Designing a minibinder against a papain fold toxin domain

The target is a papain fold toxin domain-containing protein from Pseudomonadota.

Target sequence: MANSISNVRALAFSVTRKFGLNKCYECAIELRQVLSAAGKKGCILRLKTKGGRGYIVMKDSRFKLPFPTQGDEAIANTGQHFGVYVDGFVFDNVHREGIARGGWLDTFDCDVHSFELTEQDPF

Starting binder sequence: QSVREKIKELLTEEEYKIMMDFVRELVSDENPFKIFDELEKKSKRVIKKFNENSILFVKLYMELEAEQ

In silico complex, binder last:
Amino acid sequence: MANSISNVRALAFSVTRKFGLNKCYECAIELRQVLSAAGKKGCILRLKTKGGRGYIVMKDSRFKLPFPTQGDEAIANTGQHFGVYVDGFVFDNVHREGIARGGWLDTFDCDVHSFELTEQDPF
Amino acid sequence: QSVREKIKELLTEEEYKIMMDFVRELVSDENPFKIFDELEKKSKRVIKKFNENSILFVKLYMELEAEQ
Repeated sequence: MANSISNVRALAFSVTRKFGLNKCYECAIELRQVLSAAGKKGCILRLKTKGGRGYIVMKDSRFKLPFPTQGDEAIANTGQHFGVYVDGFVFDNVHREGIARGGWLDTFDCDVHSFELTEQDPF
Repeated sequence: QSVREKIKELLTEEEYKIMMDFVRELVSDENPFKIFDELEKKSKRVIKKFNENSILFVKLYMELEAEQ
């Protein structure tokens, strides 16, 4: 059996490479379908802002400016973002090669600096 | 009908060879960014069919992985 995370990354990237910023749920749905067909077990993770304007951004040095009130730097404007958790990693349209689950939430921010994380749609 | 027979219905003979080489390279692991980029340069139609047939591709990937 090949290295399980290497196989997951290749299969996940085959999906995540297809989806832009406004397609995180569609990306998660296809990731679930593909990884399930490959015999992997996991779930969808739903990240939801606890109030505010519903803009989610990725943290980095580019976000030192005031938090945006428009969507030009946001990865989501509905207050929600979705990824797929498999084998300790989360894959989504902005972590296309995956990130360890412990760090996934920490890559995001919003104006209220608070999120609700839900596991859903297990497979 | 086998996975390979289904794929042959979607592709020309030359496109099928491109797909098989691509998936074998992907199974062998390298950088998937590079491998997908190289496929797109070789044939937009092959990558289009790949993108449209995710489950079939997974099955092919698993078959070729088992052969190694």

All structures and outcomes here are computational predictions, not experimental measurements.

The first mutant is V58L, in binder helix 5, where valine rests against the target's V34, A37 and A38. It is strongly disfavored by the calculation, and the starting design remains the current lead. No reliable binding mode emerges. Leucine keeps the hydrophobic character but is longer, which suggests that space here is limited.

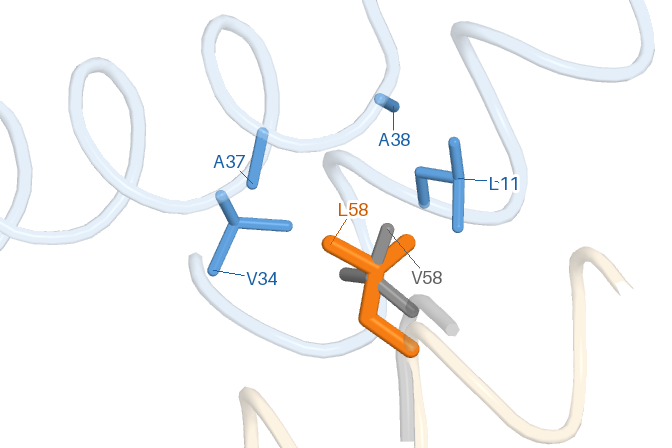
V58L beside target L11, V34, A37 and A38, with the old side chain in gray, the new one in orange and target residues in blue. The close-ups each come from a single predicted structure, whose polar contacts are dashed; only those that persist from model to model count as bonds in the text.

V58A replaces the same valine, facing target V34, A37 and A38, with alanine. The calculation favors this mutant, which becomes the current lead. Alanine only grazes target L11 and V34, while binder F33 reaches target R9, and binder Y61 gains target A10 but loses its hydrogen bond to N7. A smaller side chain may let the helix settle more comfortably.

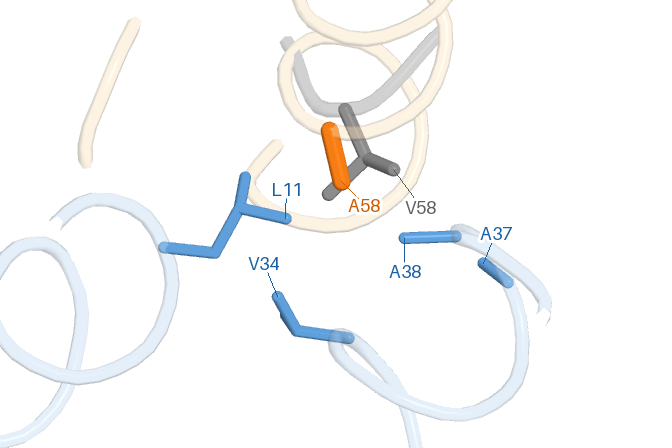
V58A with target L11, V34, A37 and A38.

F36E changes a phenylalanine in binder helix 3 that lies across target F13, S14 and R17. This replacement is heavily disfavored, and the complex cannot be modelled with confidence. Glutamate could in principle pair with R17, but losing the ring and placing a charge beside F13 probably costs more.

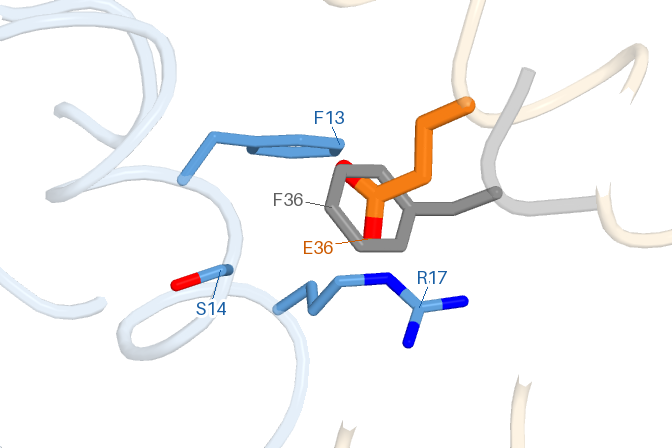
F36E with target F13, S14 and R17.

Next comes L26Q/P32V/I47A/A58M. Binder L26 in helix 2 and P32 in helix 3 both touch target A10, I47 in helix 4 meets R17, and A58 grazes L11 and V34. The calculation strongly disfavors the set, and finds no dependable placement for it. Methionine at 58 is a suspect, given the leucine result, but the replacements cannot be separated.

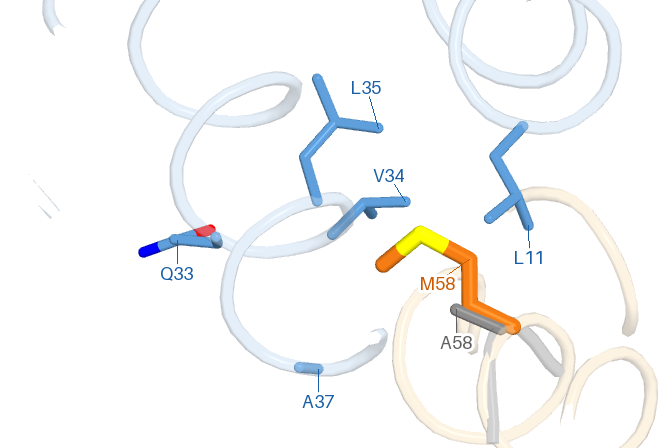
A58M laid onto the earlier design's pose, with target L11, Q33, V34, L35 and A37.

F36Y/A58N/Y61D/E65D alters the ring over target F13, S14 and R17, along with three positions in binder helix 5. There, A58 lies near target L11 and V34, Y61 covers N7, A10 and L11, and E65 hydrogen-bonds to N7. The mutant is sharply disfavored, with no trustworthy model of the complex. Putting polar groups at 58 and 61 against hydrophobic surface is a plausible cause, and the result says little about F36Y itself.

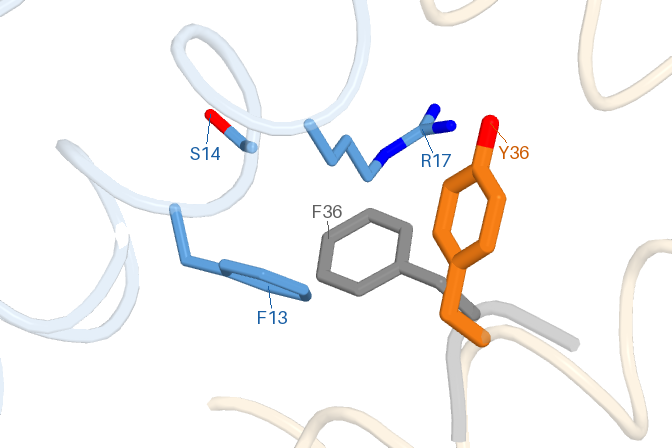
F36Y laid onto the earlier design's pose, with target F13, S14 and R17.

In F33Q/N51D/Y61F, binder F33 in helix 3 starts out against target R9, F13 and E97. Binder N51 in helix 4 hydrogen-bonds to target R17 and, through a backbone interaction, to K18, while Y61 covers N7, A10 and L11. This combination is favored by the calculation and becomes the current lead. Binder D51 forms a salt bridge with R17 and keeps the K18 bond, binder Q33 retains only F13, and F61 sits on N7 and L11. An acid beside two basic residues is an appealing explanation, although no mutant isolates it.

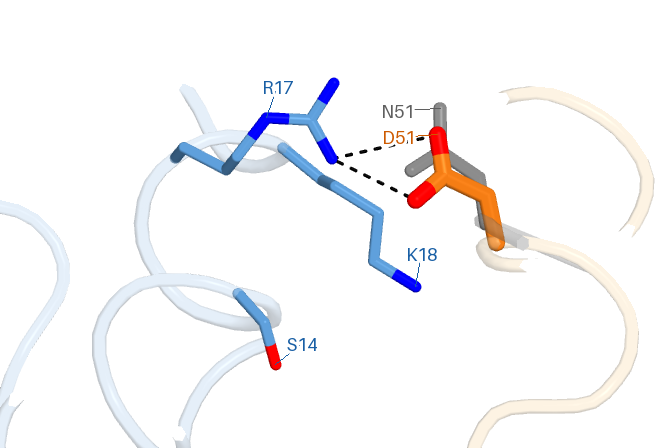
N51D with target S14, R17 and K18.

P32N/F36N/E65A replaces the proline on target A10 and F13, the ring over F13, S14 and R17, and the glutamate bonded to N7. The calculation disfavors it. Binder N32 keeps the proline's partners, but N36 loses S14, A65 cannot make the hydrogen bond, and binder L26 slips off A10. Reduced coverage and the lost bond may both contribute.

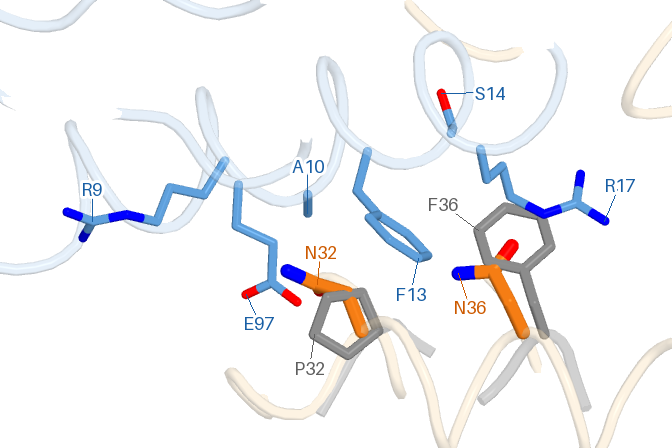
P32N and F36N with target R9, A10, F13, S14, R17 and E97.

D29T/P32M/Q33V/I55Y involves the binder's loop residue D29, on target S6 and A10, together with P32 on A10 and F13, and binder Q33 on F13. Binder I55, in helix 5, touches the target's own Q33. The calculation is indifferent, so the current lead stays. T29 has no stable partner, M32 extends to target R9 and E97, V33 stays on F13, and Y55 moves to A37. These positions seem accommodating, though gains and losses could be cancelling.

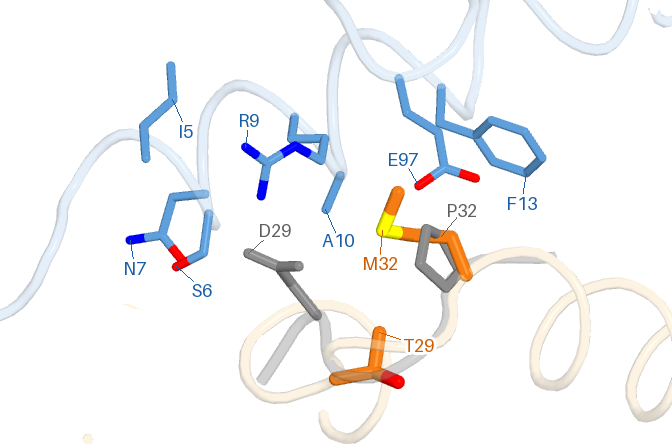
P32M and D29T with target S6, R9, A10, F13, E97 and nearby residues.

L26V/I55V/A58N/F61Q changes the binder's contacts with target A10 (from L26), Q33 (from I55), L11 and V34 (from A58), and N7 and L11 (from F61). It is strongly disfavored, leaving the binder without a credible position on the target. As before, making both 58 and 61 polar may leave L11 and V34 poorly covered, and the shorter residue at 26 could add to the cost.

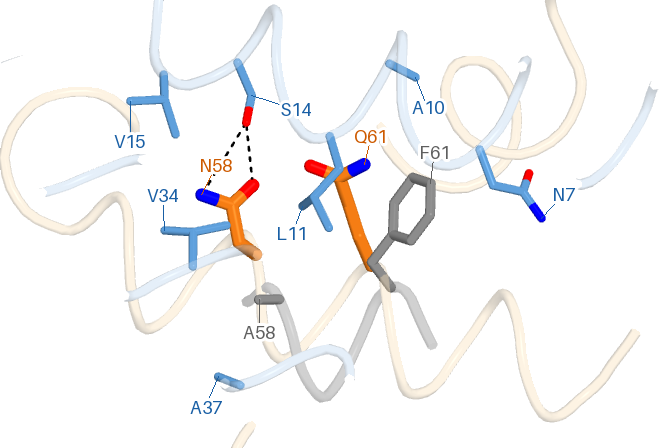
A58N and F61Q with target N7, A10, L11, V34, A37 and nearby residues.

F36H puts histidine in place of the ring lying over target F13, S14 and R17. The calculation shows no clear preference, and the replacement is not kept. Histidine touches the same residues, while binder E65 trades its hydrogen bond to target N7 for a salt bridge with K40. Set beside glutamate, this suggests that a flat ring serves at 36 even when it is fairly polar.

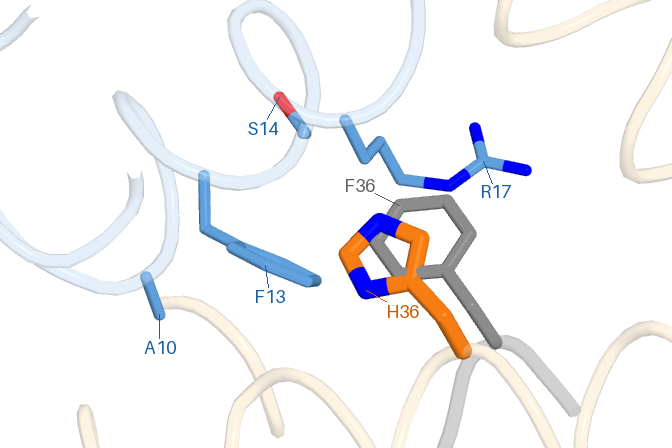
F36H with target A10, F13, S14 and R17.

The mutant D29E/F50Y/K59P changes the loop aspartate on target S6 and A10, a binder helix 4 phenylalanine on S14, and a helix 5 lysine that brushes A37. It is neither favored nor disfavored, and the current lead stands. Y50 adds a hydrogen bond to S14, E29 only skims R9, and P59 still brushes A37. Proline often strains a helix, but any such cost is not apparent in this combination.

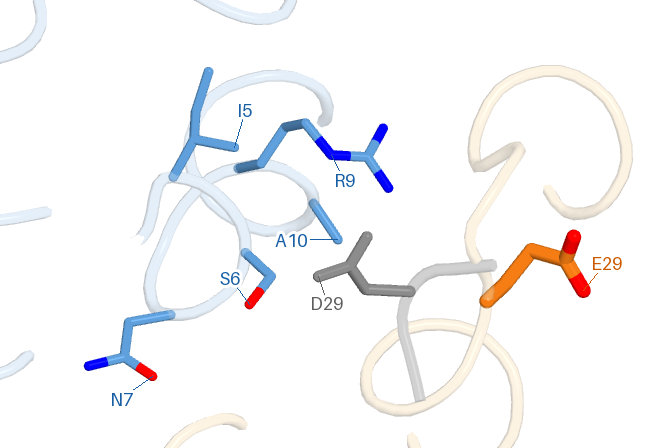
D29E with target S6, N7, R9, A10 and nearby I5.

F50Y is now made alone, at the ring resting on target S14. The calculation rates it level with the current lead, which is retained. The hydroxyl again bonds to S14, and binder E65 pairs with target K40. A new hydrogen bond need not improve a design, perhaps because both partners give up bonds to water to form it.

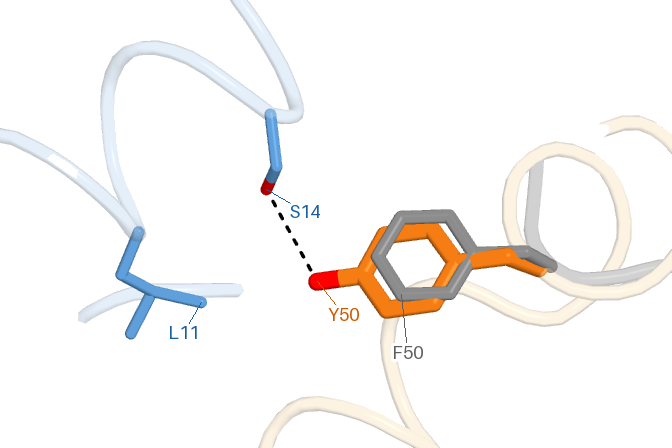
F50Y with target L11 and S14.

L26F/E30L/I47M/F61H alters binder L26 on target A10, I47 at the fringe of R17, and F61 on N7 and L11, plus the binder's loop residue E30, which has no lasting contact. The calculation disfavors it by a wide margin. F26 reaches A10 and L11, H61 keeps only L11, and L30 and M47 remain marginal. Crowding at 26 or greater polarity at 61 could be responsible, but the contacts do not settle the matter.

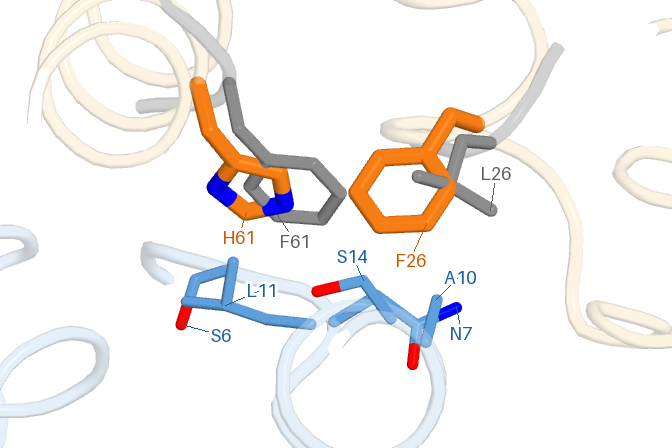
F61H and L26F with target S6, N7, A10, L11 and S14.

L26H changes only the helix 2 leucine that touches target A10. This mutant is strongly disfavored. Histidine makes no persistent target contact, and new contacts from binder P32 to target R9 and E97 do not compensate. Leucine probably supplies a well-fitting nonpolar partner for A10, and may also help hold the binder's helices together.

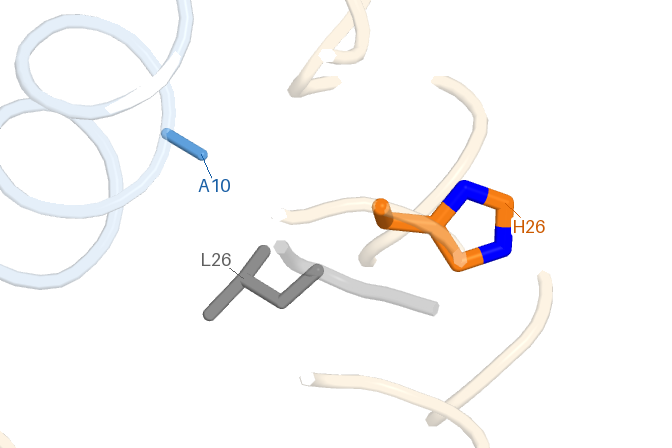
L26H with target A10.

S54N/A58I/E65K lies wholly in binder helix 5, where S54 hydrogen-bonds to target E30, A58 sits on L11 and V34, and E65 hydrogen-bonds to N7. The calculation weighs heavily against it. N54 keeps the E30 bond and I58 adds A38, but K65 no longer bonds to N7, and binder D51 loses its backbone hydrogen bond with target K18. Bulk at 58 may displace the helix, and the charge reversal near target K40 may also hurt.

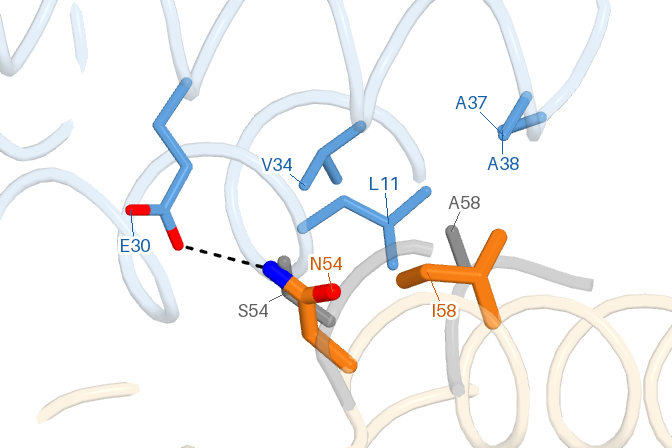
A58I and S54N with target L11, E30, V34, A37 and A38.

S54L/A58E/E65Q revisits those positions, with their contacts to target E30, to L11 and V34, and to N7. It too is strongly disfavored, and the predicted arrangement is unreliable. Leucine's side chain cannot hydrogen-bond to E30, and glutamate brings both size and charge to a tight nonpolar site. Either might account for the result.

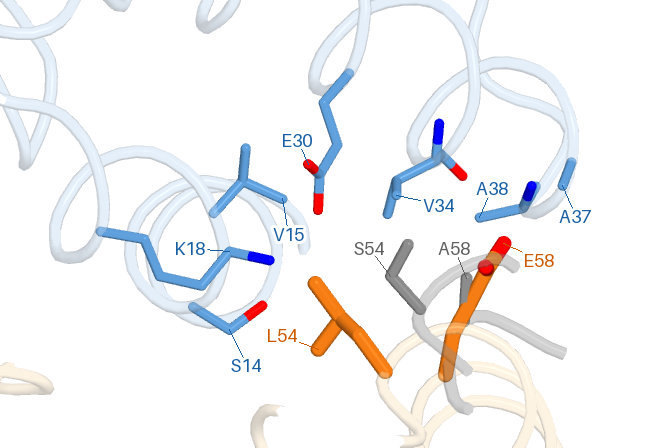
A58E and S54L with target K18, E30, V34, A37, A38 and nearby residues.

D29G/F36H/F50Y/I55V combines replacements at binder D29 (on target S6 and A10), F36 (on F13, S14 and R17), F50 (on S14) and I55 (on Q33). The calculation favors this mutant, making it the current lead. G29 lies lightly against S6, N7 and A10, H36 and V55 keep their predecessors' partners, and Y50 bonds to S14. Binder E65 also forms the salt bridge with target K40. F36H and F50Y were each neutral alone, so the gain may come from a more flexible loop, the smaller residue at 55, or the replacements acting together.

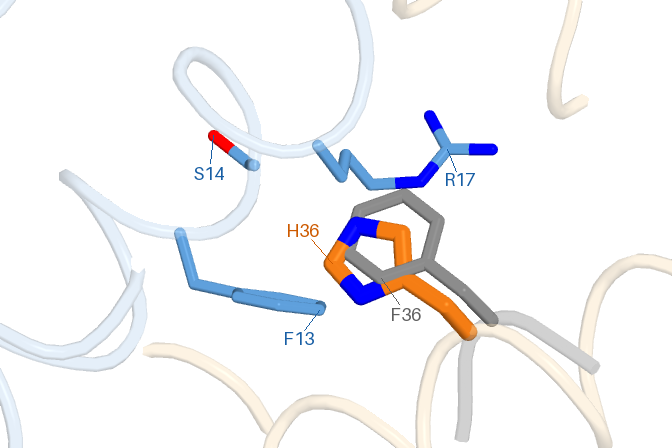
F36H with target F13, S14 and R17.

H36F/K42R/I47L/M62A restores phenylalanine over target F13, S14 and R17. It also changes binder K42 in helix 3, which has no regular target partner, I47 at the edge of R17, and M62 in helix 5, on A38. The calculation finds little difference, and the current lead is kept. F36 covers the same residues, R42 and L47 stay peripheral, and A62 still reaches A38. The two rings again appear interchangeable, and the long methionine seems dispensable.

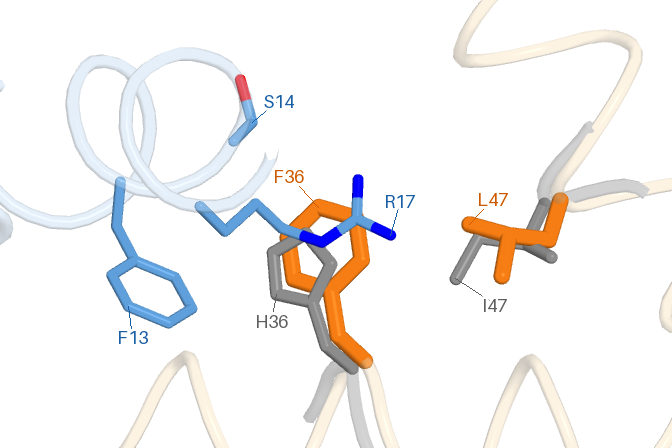
H36F and I47L with target F13, S14 and R17.

A58I is made alone, at the alanine that now sits on target V34 and A37. It is strongly disfavored by the calculation. Isoleucine adds A38, but the hydrogen bonds from binder D51 to target K18 and from binder S54 to target E30 both disappear. The larger side chain probably wedges the helix away from these partners, and it could by itself explain the earlier S54N/A58I/E65K result.

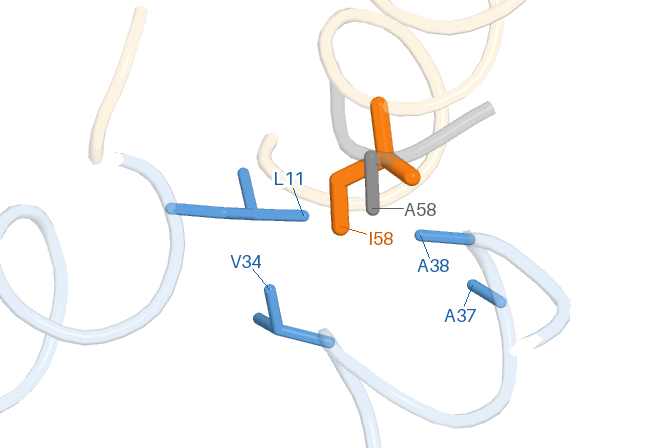
A58I with target L11, V34, A37 and A38.

The best design overall is therefore the current lead, which carries D29G/F33Q/F36H/F50Y/N51D/I55V/V58A/Y61F relative to the start. The calculation strongly favors it over the starting design and predicts its interface with confidence.

Final binder sequence: QSVREKIKELLTEEEYKIMMDFVRELVSGENPQKIHDELEKKSKRVIKKYDENSVLFAKLFMELEAEQ

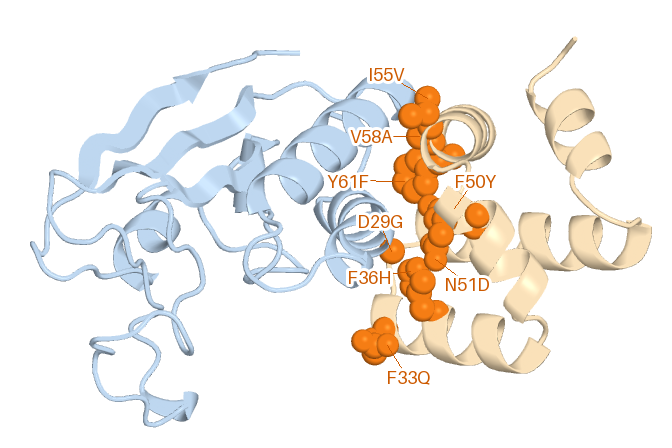
The whole final complex, with the target in pale blue, the binder in pale orange and side chains that differ from the start as orange spheres.

Against this target, the predictions most clearly favor a very small residue at binder position 58, facing target V34 and A37. Alanine is preferred to valine, and every mutant carrying something larger than valine is strongly disfavored. They also favor leucine at binder 26 against target A10, and a flat ring, phenylalanine or histidine, at 36 across target F13, S14 and R17. Histidine at 26 and glutamate at 36 are replacements to avoid.

Other preferences rest on combined replacements and are less certain. The predictions favor a hydrophobic ring at binder 61 over target N7 and L11, aspartate at 51 beside target R17 and K18, serine at 54 for target E30, and glutamate at 65 for target N7 and K40. Binder position 50 accepts phenylalanine or tyrosine against target S14, and positions 29, 32, 33, 55 and 62 appear more permissive. Throughout, the predictions favor a close fit that preserves the surrounding polar bonds, and added bulk or an extra contact is no guarantee of improvement.